User: The target is a DUF86 domain-containing protein.

Target sequence: MRRDIKLYVNDILDAILAIEKFVEGMNFEKFKRDDKTSSAVIRKFEIIGEATKHIPDEIRQKYPNIPWKEMAGFRDKLIHFYFGIKYELVWNTIKIELPELKNKIEKVLKELGGE

Starting nanobody, numbered sequentially along the chain: EVQLVESGGGLVQPGGSLRLSCAASGFDFSEYPMYWVRQAPGKGLEWVATIKADGTRTYYVDSVKGRFTISRDNAKKSLYLQMNSLRAEDTAVYYCARGFLFLILIEYLFESFEKRGQGTLVTVSS

Structure prediction before any mutation:
């Protein structure tokens, strides 16, 4: 049970790390022109969403500063990017919001490991 | 219950200044990043600025960089937007919103009234 939760939290962290690696060394103009990278980034956000759906309410309530509901919605809402990727929004999510999320997920994983 | 109340909007000439305020209640304000977003007439939501929970980092959409300043006073549970060198294209209803939003999901921001205020109208017109 706890090992299953730990696996899903680790999947979230791995997806975050992959996004960081995909955009390493880029600026926004380079990112905007790189359809392969932006598509891979979107897929990783979808993986974050799927893994989050497996996090039980007990854990979610223990970490109320993590936006579990918004994370769980990534796949369902990102399907609407069918008509075009909003590159500035993706880029600024990565640069502004993803580092804080990473730190919070690392804390969850560490605390699950100590039990 | 989460409540966010924007104020400070009004009519101003191009080149003028306004200071928007957002009063927060019903949650631990100091634990959340805060956002300003706006909606121009007939247009979708636009992200304007973000400030981290501790106030140490601020971020702006390119169109307002150097003109707008987001700030917060955690003791007063208040969020601010100082708007200088205003232009006609800044005309919009301005909303404050509680993080943890993801900018990639901005078009779904208004699906939860708990995460935004009622807005304050800024009109920039000669």
């Amino acid at each position: 049970m706890r090992r299953d939760i730990k696996l899903y939290v680790n999947d979230i962290l791995d997806a975050i790390l992959a996004i960081e690696k995909f955009v390493e060394g880029m600026n926004f103009e380079k990112f905007k022109r790189d359809d392969k990278t932006s598509s891979a980034v979107i897929r990783k956000f979808e993986i974050i969403g799927e893994a989050t759906k497996h996090i039980p309410d007990e854990i979610r309530q223990k970490y109320p500063n993590i936006p579990w509901k918004e994370m769980a919605g990534f796949r369902d809402k990102l399907i609407h990017f069918y008509f075009g990727i909003k590159y500035e929004l993706v880029w600024n999510t990565i640069k502004i919001e993803l580092p804080e999320l990473k730190n919070k997920i690392e804390k969850v994983l560490k605390e699950l490991g100590g039990e | 219950e989460v409540q966010l109340v924007e104020s400070g909007g009004g009519l101003v000439q191009p080149g003028g200044s306004l200071r928007l305020s957002c009063a927060a209640s019903g949650f631990d304000f100091s634990e959340y990043p805060m956002y300003w977003v706006r909606q121009a007439p007939g247009k979708g939501l636009e992200w304007v600025a973000t400030i981290k929970a501790d106030g140490t980092r601020t971020y702006y959409v390119d169109s307002v960089k150097g003109r707008f300043t987001i700030s917060r006073d955690n003791a007063k549970k208040s969020l601010y937007l100082q708007m200088n060198s205003l232009r006609a294209e800044d005309t919009a209803v301005y909303y404050c919103a509680r993080g943890f939003l993801f900018l990639i999901l901005i078009e779904y921001l208004f699906e939860s009234f708990e995460k935004r205020g009622q807005g304050t109208l800024v009109t920039v017109s000669s």

Expert: All structures and binding effects here are predicted rather than measured.

User: The first candidate is Y35E+F100N+L103Q. Binder Y35 hydrogen-bonds to target E97, F100 rests on target P67 and K104, and L103 lies against target N92 and E97. What happens?

Expert: Binding is predicted to weaken sharply, and no reliable pose emerges. Placing an acid near target E97 while making two hydrophobic side chains polar could cause both repulsion and lost packing. The starting design remains the baseline.

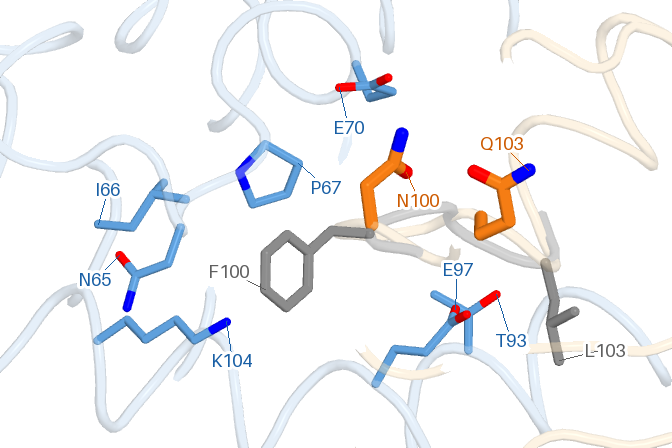
L103Q and F100N overlaid on the baseline pose near target P67, E97 and K104, with old side chains gray, new ones orange and target residues blue. Dashes in these pictures mark polar contacts in a single prediction; only those that persist from model to model count as bonds in the text.

User: What about Y108E+K115Y? Binder Y108 touches target K77 and H80, while K115 has no lasting contact.

Expert: Predicted binding is essentially unchanged, so the baseline stays. E108 keeps target K77 but loses H80, while Y115 packs against target E70 and hydrogen-bonds to it. The loss and gain may cancel.

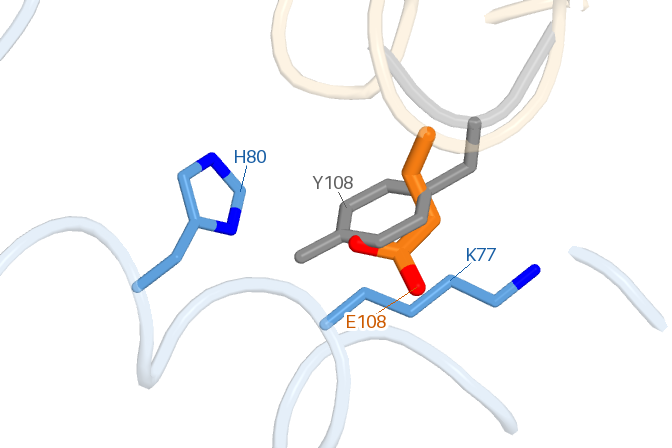
Y108E beside target K77 and H80.

User: Next is F100M+I104Q+I106Y. Binder F100 meets target P67 and K104, I104 nestles among target F45, F74, L78, F81, V90 and T93, and I106 touches target L89.

Expert: This is computed to be highly unfavorable, with no dependable pose. Putting glutamine's polar amide in a largely hydrophobic pocket is a plausible cause, though the other mutations may contribute.

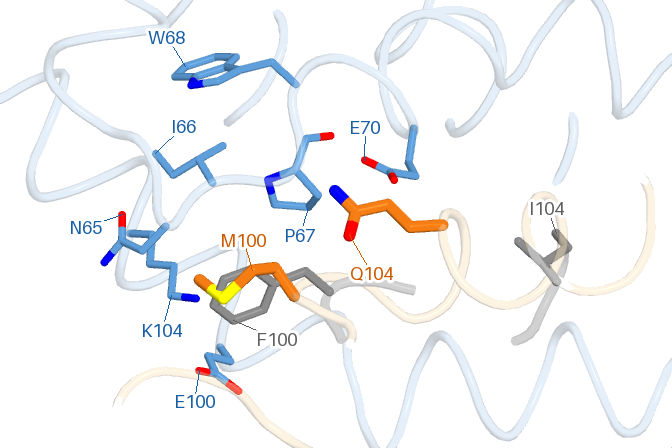
I104Q and F100M overlaid on the baseline pose, with target P67, E70 and K104.

User: And L103K+L105T+K115A? Binder L103 contacts target N92 and E97, L105 contacts target E70, F74 and K77, and K115 has no regular partner.

Expert: The set is predicted to weaken binding greatly. The nanobody cannot be placed with confidence, perhaps because lysine and threonine replace the leucines' nonpolar surface with groups that are costly to bury.

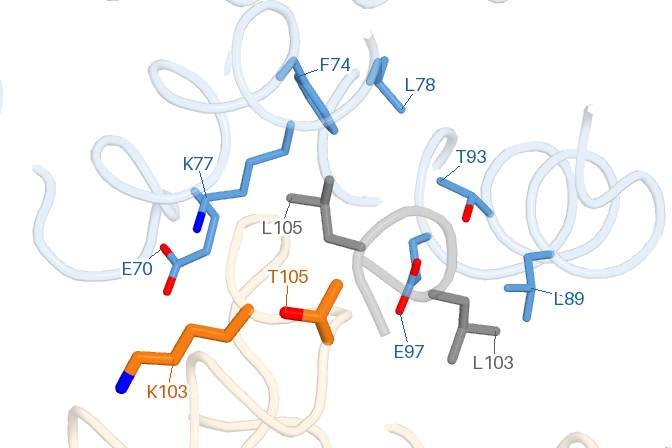
L103K and L105T overlaid on the baseline pose near target F74, K77 and E97.

User: How does Y35D+L101K+F102Y fare? Binder Y35 bonds to target E97, which binder L101 only grazes. F102 sits among target P67, E70, M71, F74, E97 and L101.

Expert: It is computed to be strongly unfavorable and gives no trustworthy pose. Aspartate may repel target E97, and tyrosine's hydroxyl may fit poorly where F102 sits, but the effects cannot be separated.

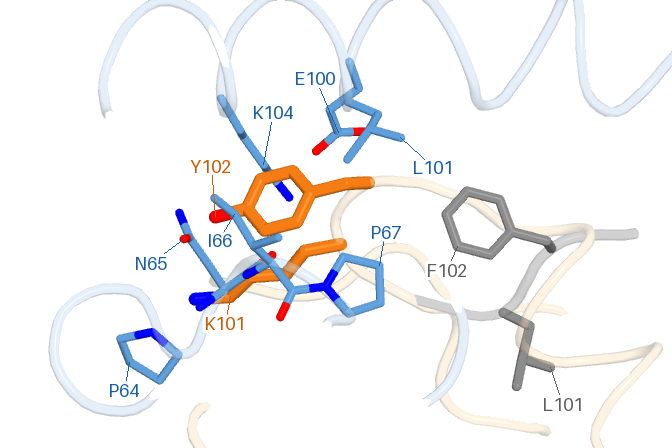
F102Y and L101K overlaid on the baseline pose near target P67, L101 and K104.

User: Consider P33M+Y108P+K115Y. Binder P33 and K115 lack steady contacts, and Y108 lies against target K77 and H80.

Expert: These mutations are predicted to strengthen binding, and all enter the baseline. M33 reaches target I96 and E100, P108 touches target K77 and F81, and Y115 again bonds to target E70. Since K115Y gives no net gain alongside Y108E, methionine's longer reach or proline's effect on the CDR3 loop may make the difference.

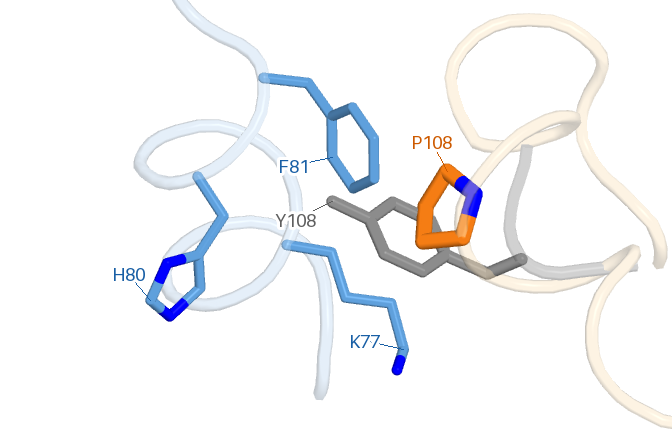
Y108P with target K77, H80 and F81.

User: What does Y59R+F100L do? In this baseline, binder Y59 rests on target I96, and F100 on target P67.

Expert: The pair is computed to be favorable and is carried forward. R59 keeps target I96 and adds packing and a hydrogen bond with N92. L100 contacts target P67, E97, E100, L101 and K104, suggesting that a branched side chain settles in better than a flat ring. Either mutation could supply the gain.

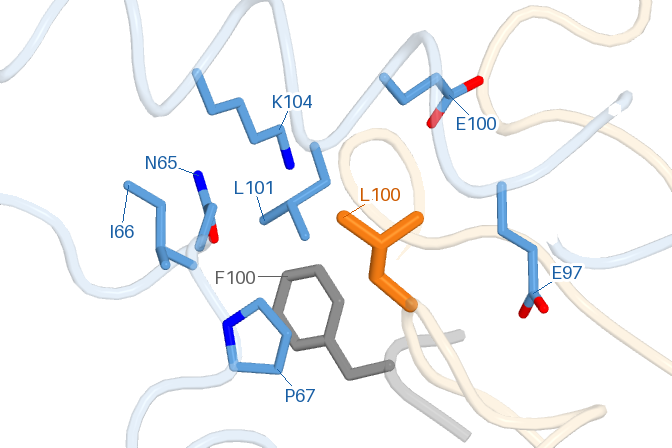
F100L among target P67, E97, E100, L101 and K104.

User: Next comes E31D+Y35W+L109I. Binder E31 hydrogen-bonds to target N65, Y35 does so to target E97, and L109 touches target E70.

Expert: Binding is predicted to weaken severely, leaving the pose uncertain. Although the mutations look conservative, tryptophan adds bulk and lacks tyrosine's hydroxyl, and aspartate may be too short to reach target N65.

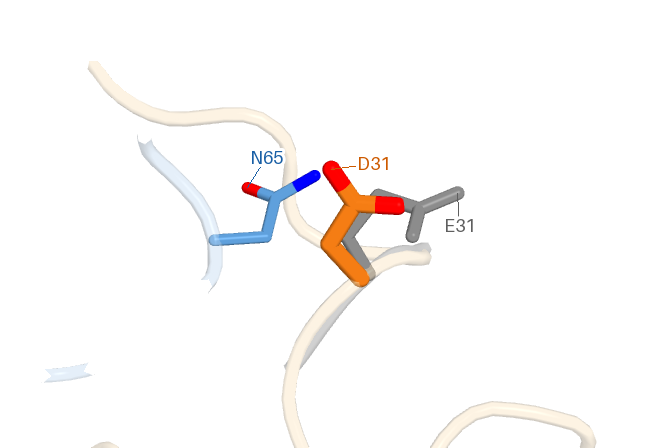
E31D overlaid on the baseline pose beside target N65.

User: What about R59Y+P108Y+L109R? Binder R59 contacts target N92 and I96, P108 meets target K77, and L109 meets target E70.

Expert: This candidate is predicted to strengthen binding and becomes the baseline. Y59 keeps target I96 but gives up N92, Y108 rests on target F81, and R109 lies against target E70. Arginine may suit that acidic neighbor, although no salt bridge appears. The pose also shifts, bringing binder Y32 onto target N65 and F102 back onto target P67, so the benefit may be distributed.

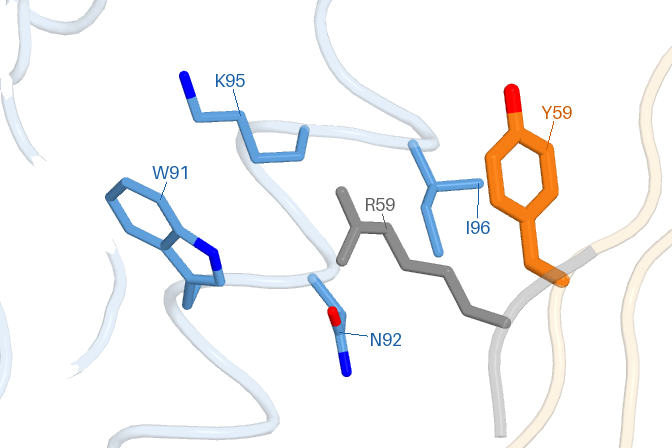
R59Y near target N92 and I96.

User: And L101D+I106V+Y108L? The backbone of binder L101 bonds to target E97, I106 touches target L89, and Y108 touches target F81.

Expert: Together they are computed to be very unfavorable, without a credible pose. Aspartate would bring negative charge near target E97, while the smaller valine and leucine may loosen packing.

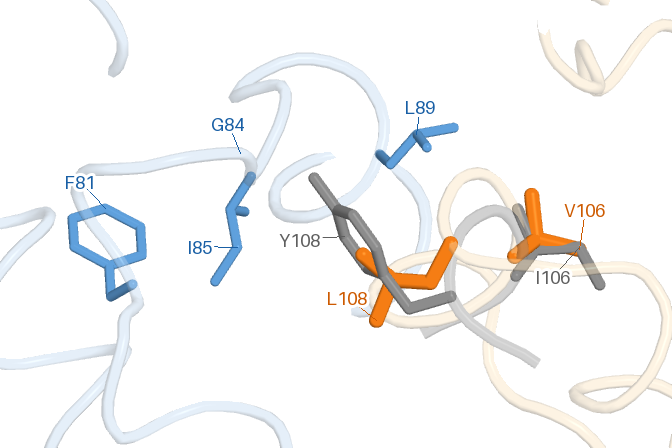
Y108L and I106V with target F81 and L89.

User: How about L100F+F102L+R109I? Binder L100 contacts target P67, E97, E100 and L101. F102 fits against target P67, E70, M71, F74 and L101, and R109 touches target E70.

Expert: A large weakening of binding is predicted. F100 retains only target P67, L102 keeps just a backbone hydrogen bond to target E97, and I109 has no stable contact. Leucine seems unable to fill the space of the F102 ring, though every mutated position loses packing.

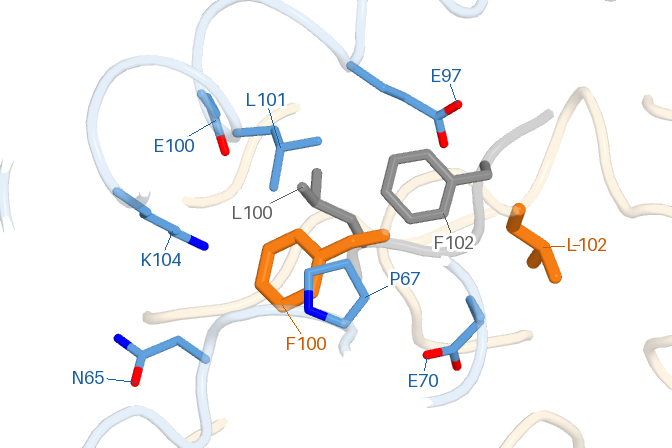
L100F and F102L near target P67, E70, E97 and L101.

User: Next is R98L+L100W. Binder R98 only brushes target P64, while L100 sits among target P67, E97, E100 and L101.

Expert: The pair is computed to be markedly unfavorable. L98 makes no steady contact. W100 gains target K104 and a hydrogen bond to the target N65 backbone, but both it and binder L103 lose packing against target E97. The bulky ring may displace the loop, or R98 may support the loop's shape; the contacts do not settle it.

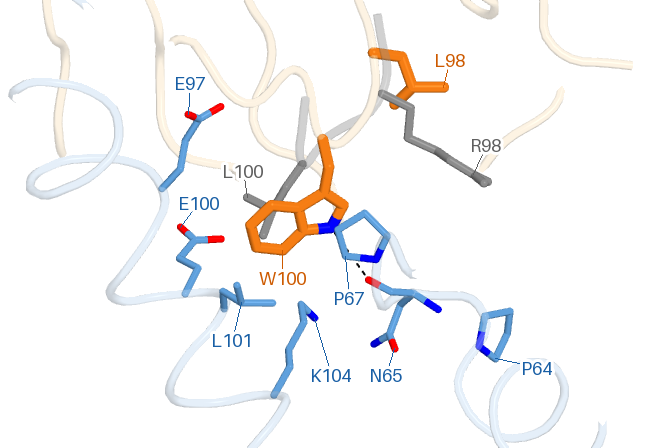
L100W and R98L with target P64, N65, P67 and K104.

User: What happens with G99D+L100P+Y108E? Binder G99 has no steady partner, L100 occupies the patch around target P67 and E97, and Y108 touches target F81.

Expert: They are predicted to weaken binding substantially. D99 forms a salt bridge with target K104 and E108 with target K77, but D99 also approaches the like-charged target E97, and P100 merely skims target P67 and E70. Lost packing and repulsion probably outweigh the new charge pairs.

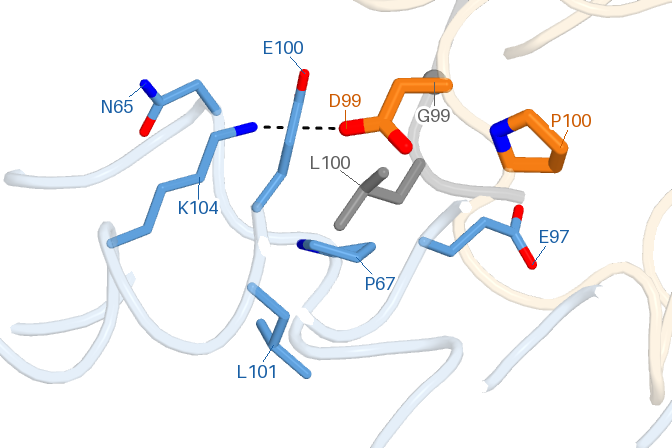
L100P and G99D near target P67, E97 and K104.

User: And L103K+Y108L? Binder L103 lies against target N92 and E97, with backbone bonds to target T93 and E97. Y108 rests on target F81.

Expert: This is computed to be heavily unfavorable, and no pose is convincing. Lysine may disturb the segment that makes those backbone bonds, although neither mutation is seen alone.

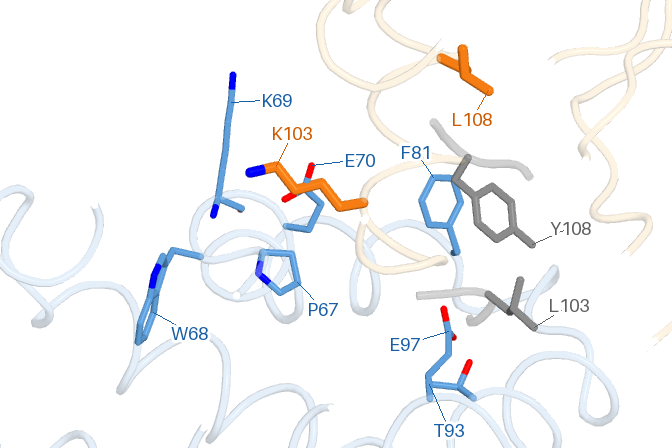
L103K and Y108L overlaid on the baseline pose, with target F81, T93 and E97.

User: Consider Y32S+Y59W+E107T. Binder Y32 touches target N65, Y59 touches target I96, and E107 forms a salt bridge with target K86.

Expert: Computed binding stays about level, so the baseline is kept. S32 loses its contact, W59 still covers target I96, and T107 hardly reaches target K86 and L89. The lost contacts may be dispensable, or offset by a new salt bridge between binder E114 and target K69.

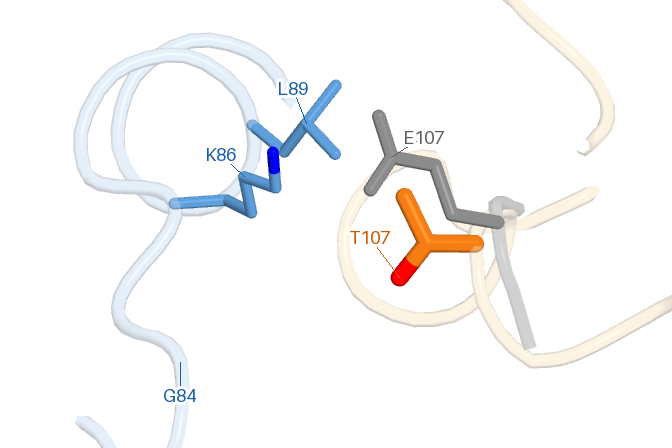
E107T beside target K86 and L89.

User: What about R98Q+L103Y? Binder R98 grazes target P64, and L103 packs against target N92 and E97.

Expert: Binding is predicted to weaken greatly. Q98 has no lasting contact, while Y103 keeps leucine's contacts and adds target L89 and I96. However, binder I106 loses target L89 and binder W47 loses target I96, so the ring may be crowding out its neighbors. Losing R98 could also matter.

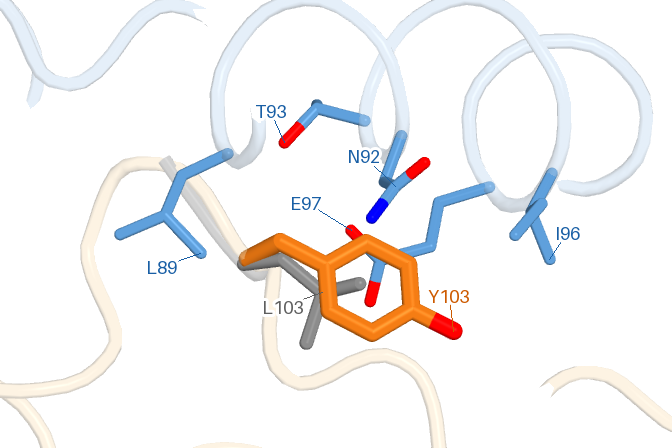
L103Y among target L89, N92, I96 and E97.

User: How does Y35Q+L100H fare? Binder Y35 hydrogen-bonds to target E97, and L100 contacts target P67, E97, E100 and L101.

Expert: It is computed to be strongly unfavorable. H100 keeps those contacts and adds a hydrogen bond to target K104, but Q35 scarcely reaches target E97, and binder L103 stops packing there. A looser hold on target E97 is a likely cause, possibly with a cost for burying polar histidine.

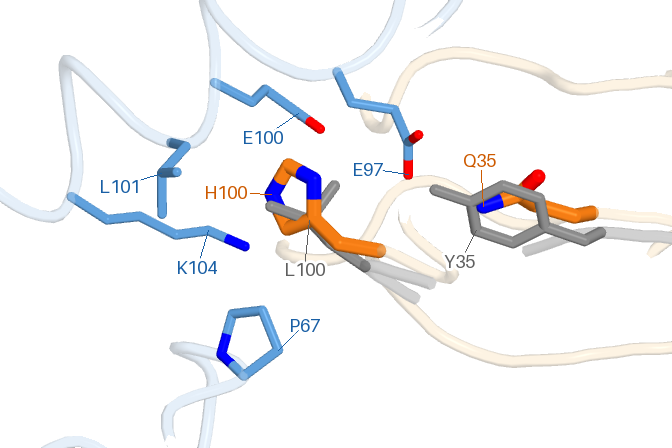
L100H and Y35Q near target P67, E97 and K104.

User: Which candidate ranks highest overall?

Expert: The baseline reached with R59Y+P108Y+L109R does. Its net mutations from the start, P33M+F100L+L109R+K115Y, are predicted to strengthen binding greatly, and its interface is modelled with confidence.

Its sequence is: EVQLVESGGGLVQPGGSLRLSCAASGFDFSEYMMYWVRQAPGKGLEWVATIKADGTRTYYVDSVKGRFTISRDNAKKSLYLQMNSLRAEDTAVYYCARGLLFLILIEYRFESFEYRGQGTLVTVSS

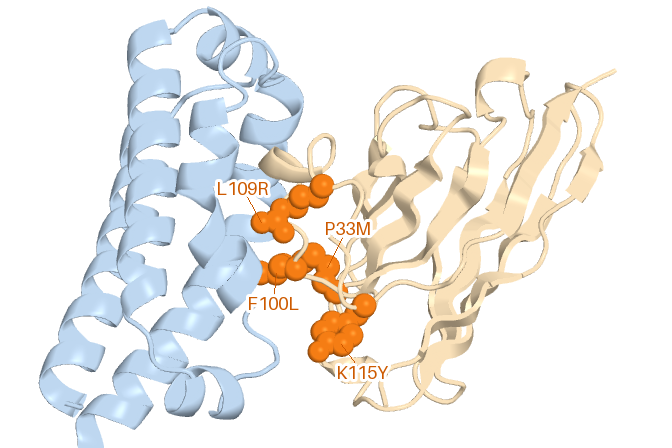
The whole final complex, with the target pale blue, the binder pale orange and side chains that differ from the start as orange spheres.

User: What does this target want from a binder?

Expert: The predictions favor a hydrophobic CDR3 core with closely fitting side chains: L100 against target P67 and L101, aromatic F102 against target M71 and F74, L103 beside target N92, I104 among target F45, L78 and V90, and L105 on target F74 and L78. This stretch hydrogen-bonds through its backbone to target T93 and E97, and binder Y35 also bonds to target E97.

Around that core, the favored combination includes binder M33 on target E100, R109 on target E70, and Y115. Binder position 59 accepts tyrosine, arginine or tryptophan over target I96, and positions 32, 107 and 108 allow some variation.

The predictions argue against replacing binder Y35 or R98, adding acids near target E97, making the core polar, shrinking F102, or putting large rings at binder positions 100 and 103. Extra hydrogen bonds and salt bridges do not appear to make up for disturbed core packing. Because every candidate combines mutations, these preferences for single positions remain inferences.